Interviewer: The target is a STAS/SEC14 domain-containing protein from Bacteroidota, possibly a single domain of it: MINKIKEFKDNALALEILGAFTETDALLIEQLFEEKLNMGYQHVNILIKVKDMSVIKDMKLKGFLEGELWGIQHFGKIGRCAVVSHSDFMKSIVNIENEVLHLFNSALEEKYFDETELDEALKFIAPNE

The starting design is a 63-residue minibinder: SRDREEIFREFFPDDDVGAVFKRFVYRVKSLSRNPEGKKKIIRVLEKHGDTPAGRFLLKLLRA

Where do they meet?

Designer: On a mostly helical target surface, where hydrophobic M53, I56, F89, I93, I96, V100, L103 and F104 lie among charged K57, K60, E97 and E99. The binder faces it with helices 2, 3 and 4. All structures and outcomes here are computed predictions, untested by experiment.

Interviewer: Each round changes the parent sequence, the best design so far. What happens to binding with F21L/K40M?

Designer: It likely goes down. In the parent, F21 on helix 2 rests against target M90, and K40 on helix 3 against target L103. The variant cannot be placed reliably on the target, so contacts cannot tell us whether losing the ring or the charge matters.

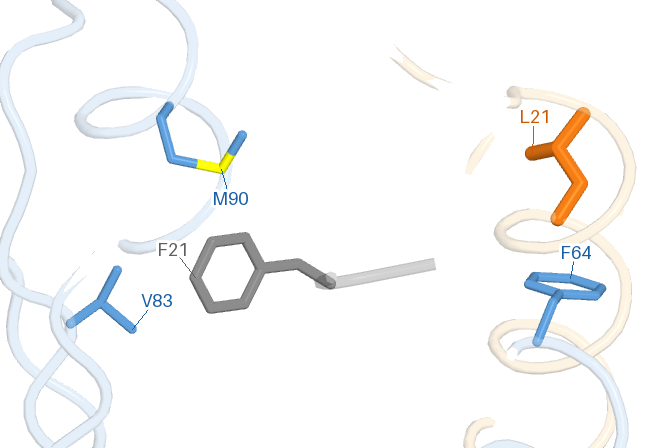
F21L overlaid on the parent's pose near target F64, V83 and M90, with the old side chain gray, the new one orange and target residues blue. These views use one predicted model apiece and draw its polar contacts as dashes; the description keeps to bonds found in a majority of the models.

Interviewer: Does F24H weaken or strengthen the grip?

Designer: Neither, the predicted grip is essentially unchanged, and the parent stays. On helix 2, histidine keeps phenylalanine's contact with target E97 and adds a hydrogen bond to target E110. That bond may only offset the loss of a more hydrophobic ring.

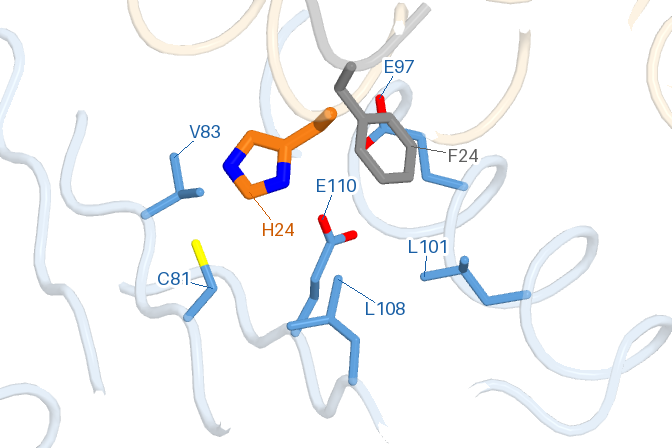
F24H near target E97, L101 and E110.

Interviewer: Is V44R favourable or unfavourable for binding?

Designer: Unfavourable, by prediction. Binder V44 on helix 3 nestles among target E99, V100 and L103, whereas the arginine variant has no dependable placement. A long, charged side chain may fit that largely hydrophobic spot poorly, even with a glutamate nearby.

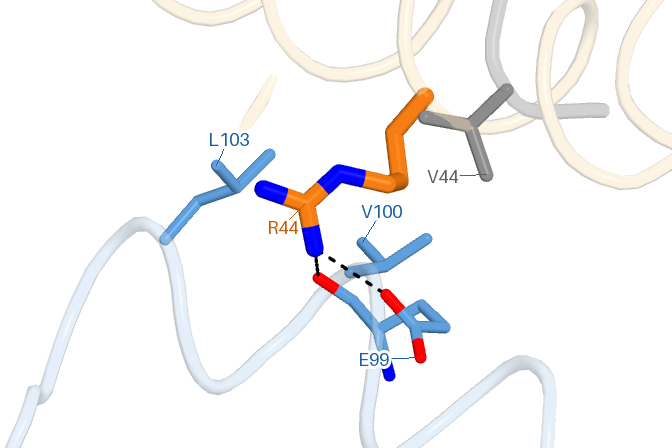
V44R beside target E99, V100 and L103.

Interviewer: Is the binder improved by V17L/V28I?

Designer: It appears not; modelled binding is about the same, so neither helix 2 change is kept. Binder V17 contacts target M53, while L17 only grazes target I56, K57 and M59. The larger I28 meets target V100 more fully, but binder V44 loses that same partner, so gains and losses may cancel.

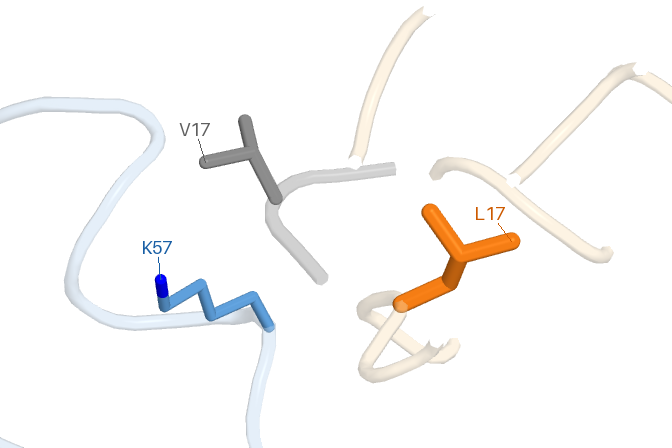
V17L near target K57, with the parent overlaid on the new pose.

Interviewer: Does the A53V variant bind more poorly than the parent, or more strongly?

Designer: More strongly, in the prediction, and it becomes the parent sequence. On helix 4, alanine touches target F89, S92 and I93; valine touches F89, S92 and I96. The binder shifts, bringing its V20 against target M59 and its L45 against target I96, while its K22 and V44 leave target F64 and V100. The extra methyl groups plausibly fill the space better, though the shift may contribute too.

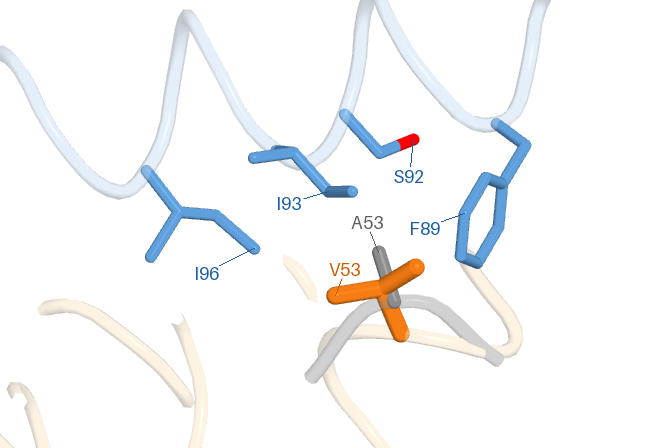
A53V among target F89, S92, I93 and I96.

Interviewer: What does D3S do to affinity?

Designer: Nothing meaningful; predicted affinity holds steady, and D3 stays. Neither side chain at this helix 1 position makes lasting contact with the target. A salt bridge between binder R27 and target E68 disappears without evident cost.

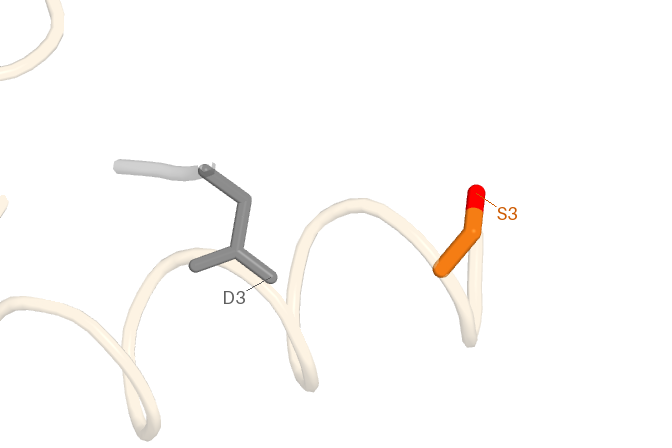
D3S, with no target residue close enough to draw.

Interviewer: What happens to binding with F21Y?

Designer: It likely falls. In the current parent, F21 lies against target F89 and I93, and tyrosine does too, so the contacts alone don't explain it. One possibility is that the added hydroxyl gives up water without finding a hydrogen-bond partner among these hydrophobic neighbours.

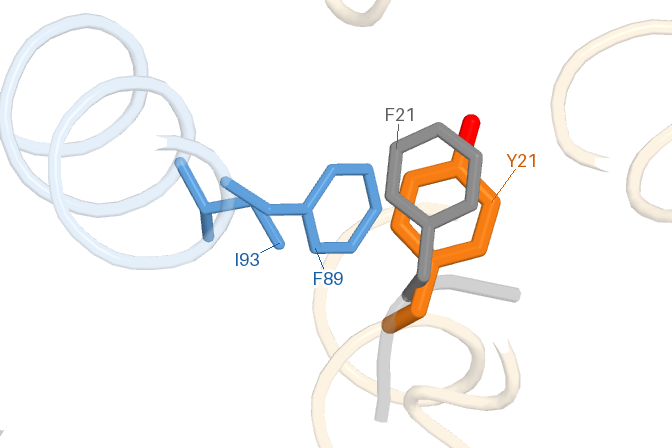
F21Y beside target F89 and I93.

Interviewer: Does A19E/R27K loosen or tighten the grip?

Designer: It is predicted to tighten it, and both helix 2 changes carry forward. Binder A19 brushes target F64, whereas E19 brushes target K57 and M59. Binder R27 forms salt bridges with target E68 and E97; K27 pairs with target E66 and E97, despite the like charge of target K62 nearby. Better charge matching may be the reason, but neither change can be credited alone.

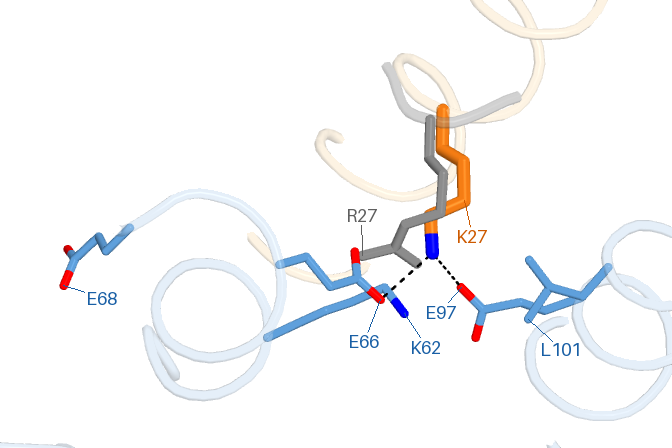
R27K near target K62, E66, E68 and E97.

Interviewer: Is V17E favourable or unfavourable?

Designer: Unfavourable for computed binding. Both side chains touch target F89. Binder D16 gains target S54 and a salt bridge with target K57, and binder V20 trades target M59 for F89, but binder F21 and L45 lose target I93 and I96. Those hydrophobic losses, or the cost of a negative charge against an aromatic ring, may outweigh the bridge.

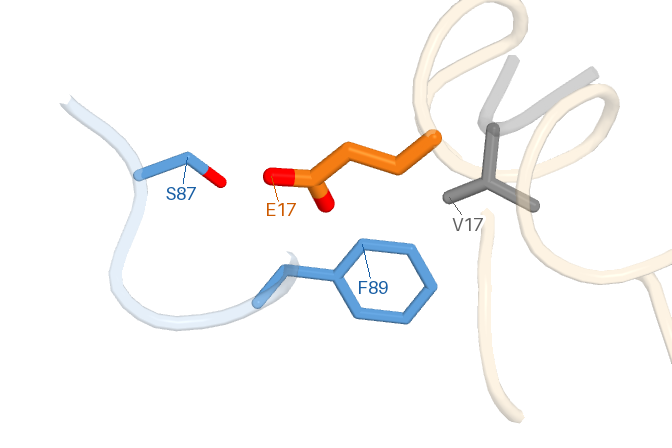
V17E beside target S87 and F89.

Interviewer: Does V17Q/F21M improve the binder?

Designer: It appears so; predicted binding rises, and this becomes the parent sequence. Q17 keeps target F89 and adds M53, while M21 touches target F89 and I93 more lightly than phenylalanine. Binder D16 gains the bridge to target K57, binder V20 moves from target M59 to F89, and binder L45 loses target I96. Glutamine may offer reach without glutamate's charge, but its effect cannot be separated from methionine's.

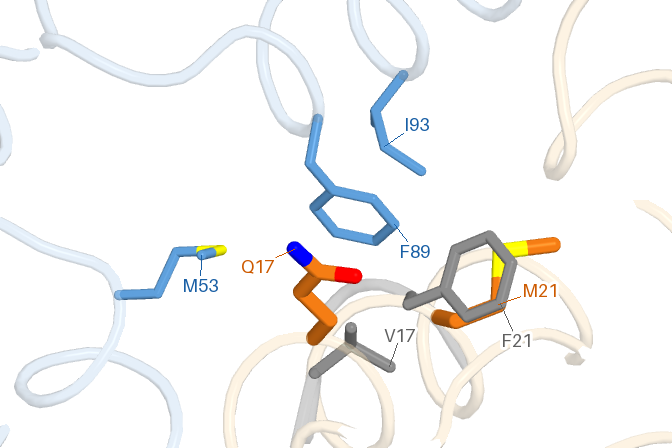
V17Q/F21M near target M53, F89 and I93.

Interviewer: Does R23L/F24V bind more poorly than that parent, or more strongly?

Designer: Far more poorly, in the prediction. On helix 2, L23 keeps arginine's contacts with target M59 and F64. Binder F24 spans target I93, I96 and E97, but V24 reaches only I93. Binder Q17 also loses target M53, and new helix 3 contacts with target V100 and N95 don't compensate. Losing the ring is a plausible cause, though the leucine may share the blame.

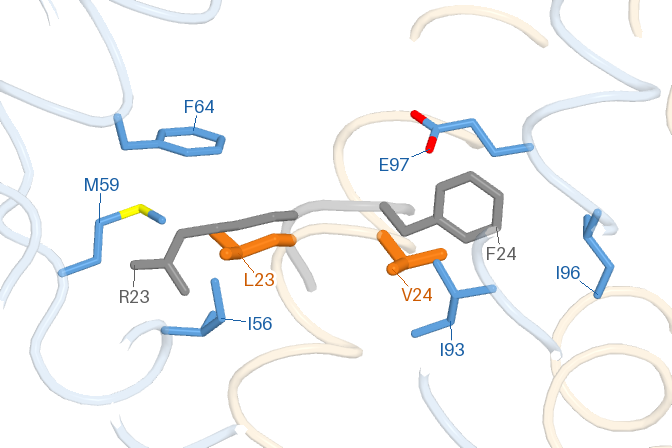
R23L/F24V near target M59, F64, I93, I96 and E97.

Interviewer: What does V20F/L57A do to affinity?

Designer: It lowers predicted affinity sharply. Binder V20 on helix 2 sits against target M53, I56 and F89; phenylalanine gives up M53 and adds target M90 and I93. On helix 4, shortening L57 removes a light touch on target I96. The ring may crowd the interface, or the alanine may undermine the binder's own packing.

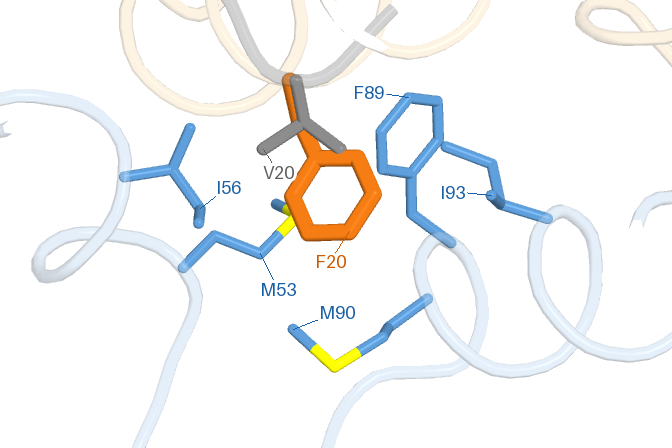
V20F among target M53, I56, F89, M90 and I93.

Interviewer: What happens to binding with D16W/I41W?

Designer: It likely goes down. On helix 2, W16 keeps target M53 and K57 and spreads onto S54, F89 and M90, but cannot form aspartate's salt bridge. On helix 3, W41 keeps target V100 and exchanges F104 for I96. The wider contact may not repay the lost charge pair, or either tryptophan may be too bulky.

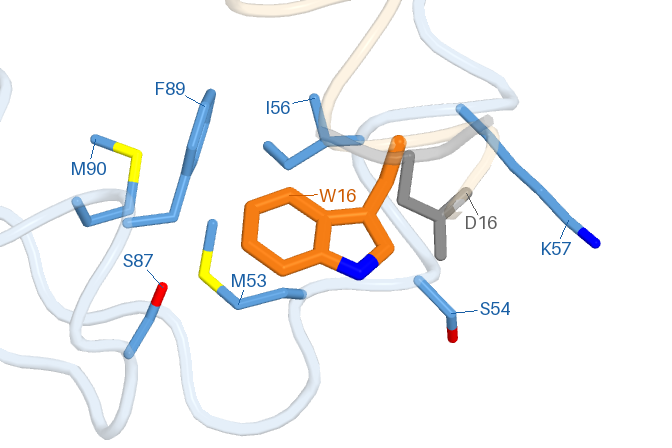
D16W near target M53, S54, K57, F89 and M90.

Interviewer: Does R23D weaken or strengthen the grip?

Designer: It strengthens the modelled grip and joins the parent sequence. Arginine lies along target M59 and F64, whereas aspartate meets target K60. Binder D16 gains target S54 and binder L45 regains target I96, though binder Q17 loses target M53. An acid probably suits this lysine-bearing stretch better, although no salt bridge to K60 is predicted.

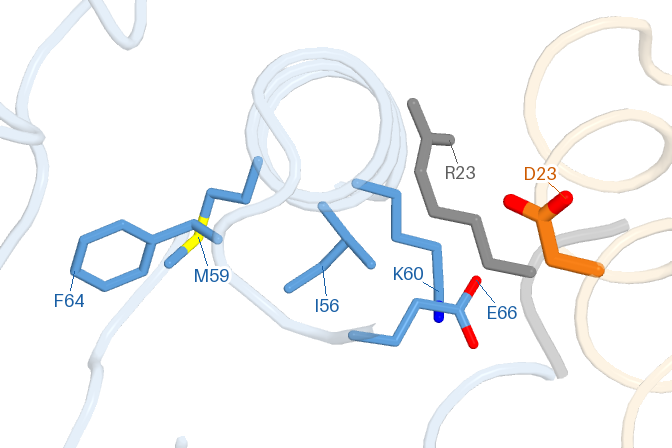
R23D near target M59, K60 and F64.

Interviewer: Is K40E favourable or unfavourable?

Designer: Unfavourable for expected binding. Both side chains lean on target L103, and binder D16 even gains a hydrogen bond to the backbone of target S54. The contacts don't explain this loss.

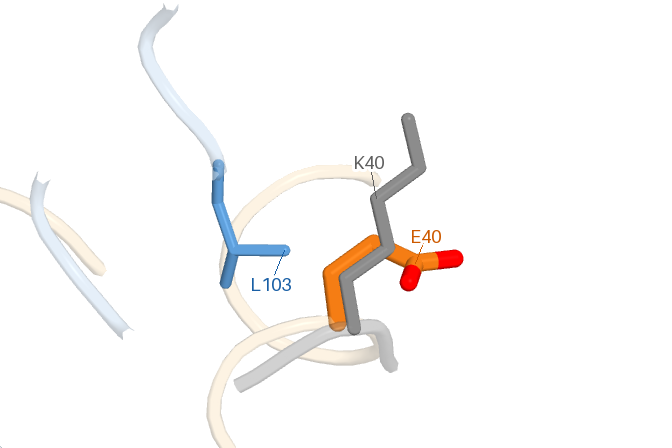
K40E beside target L103.

Interviewer: Is the binder improved by F24I/T51H?

Designer: It appears not; predicted binding worsens. I24 keeps target E97 but loses I93 and I96. In a binder loop, H51 turns threonine's faint touch on target S92 into a fuller contact with a hydrogen bond. Among other shifts, binder D16 stops nestling against target S54 and K57. The missing ring at position 24 is again a suspect, but again it isn't isolated.

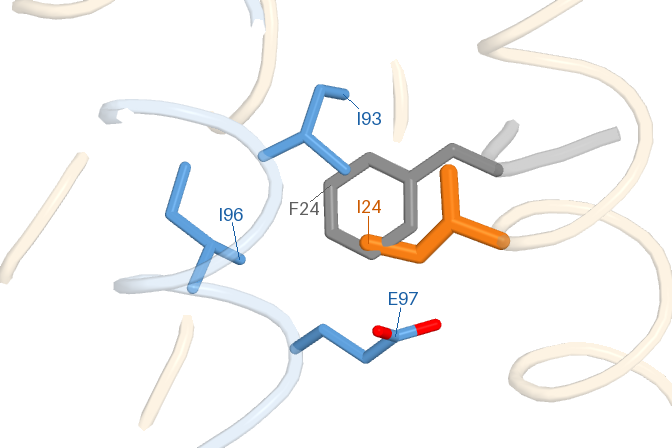
F24I near target I93, I96 and E97.

Interviewer: What does D23Y do to affinity?

Designer: It lowers computed affinity greatly, so D23 stays. Tyrosine leaves target K60 for M59 and F64, the partners that arginine and leucine also take. This suggests that the position benefits more from a small acid near the lysine than from bulk against the hydrophobic patch.

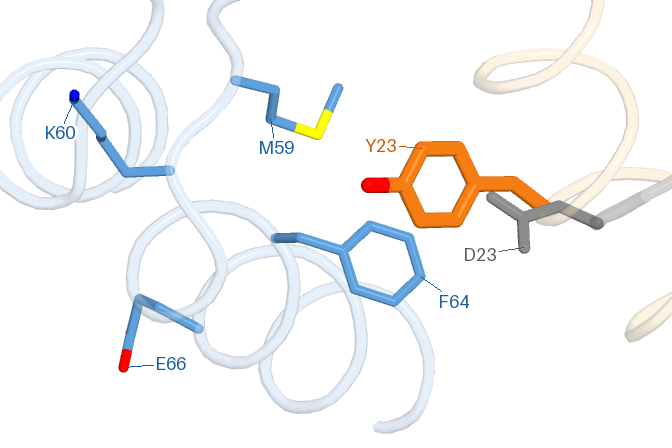
D23Y near target M59, K60 and F64.

Interviewer: Which design is best overall?

Designer: The one carrying V17Q/A19E/F21M/R23D/R27K/A53V, predicted to bind far better than the start, with a confidently modelled interface: SRDREEIFREFFPDDDQGEVMKDFVYKVKSLSRNPEGKKKIIRVLEKHGDTPVGRFLLKLLRA

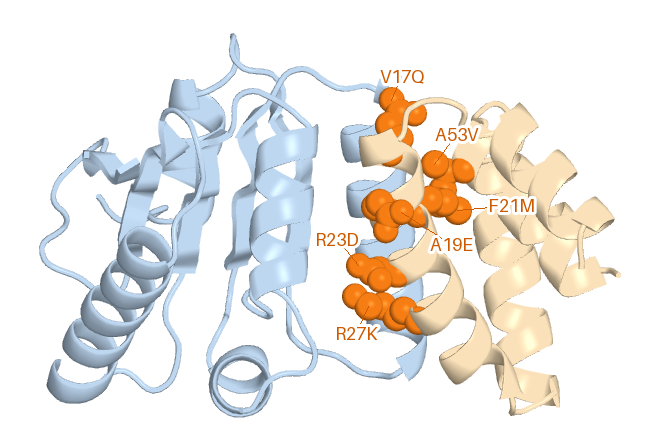
The final complex, with the target pale blue, the binder pale orange and side chains that differ from the start as orange spheres.

Interviewer: What does this target want from a binder?

Designer: The predictions favor a closely fitted hydrophobic centre. Binder V53 covers target F89, S92, I93 and I96, and does better than alanine. Binder F12, Q17, V20 and M21 also gather around target F89. Binder position 24 seems to want a ring, with phenylalanine spanning target I93, I96 and E97. Binder L31, I41 and V44 cover the patch formed by target V100, L103 and F104.

Around that centre, they favor complementary charges: acidic binder D16, E19 and D23 toward target K57 and K60, and binder K27 and K47 toward target E97 and E99, with binder H48 hydrogen-bonding to E99.

On the binder, they argue against glutamate at 17 or 40, tyrosine at 21 or 23, and arginine at 44. Large aromatics at 16, 20 or 41 and branched aliphatic residues at 24 also look unpromising, though that evidence comes only from paired changes.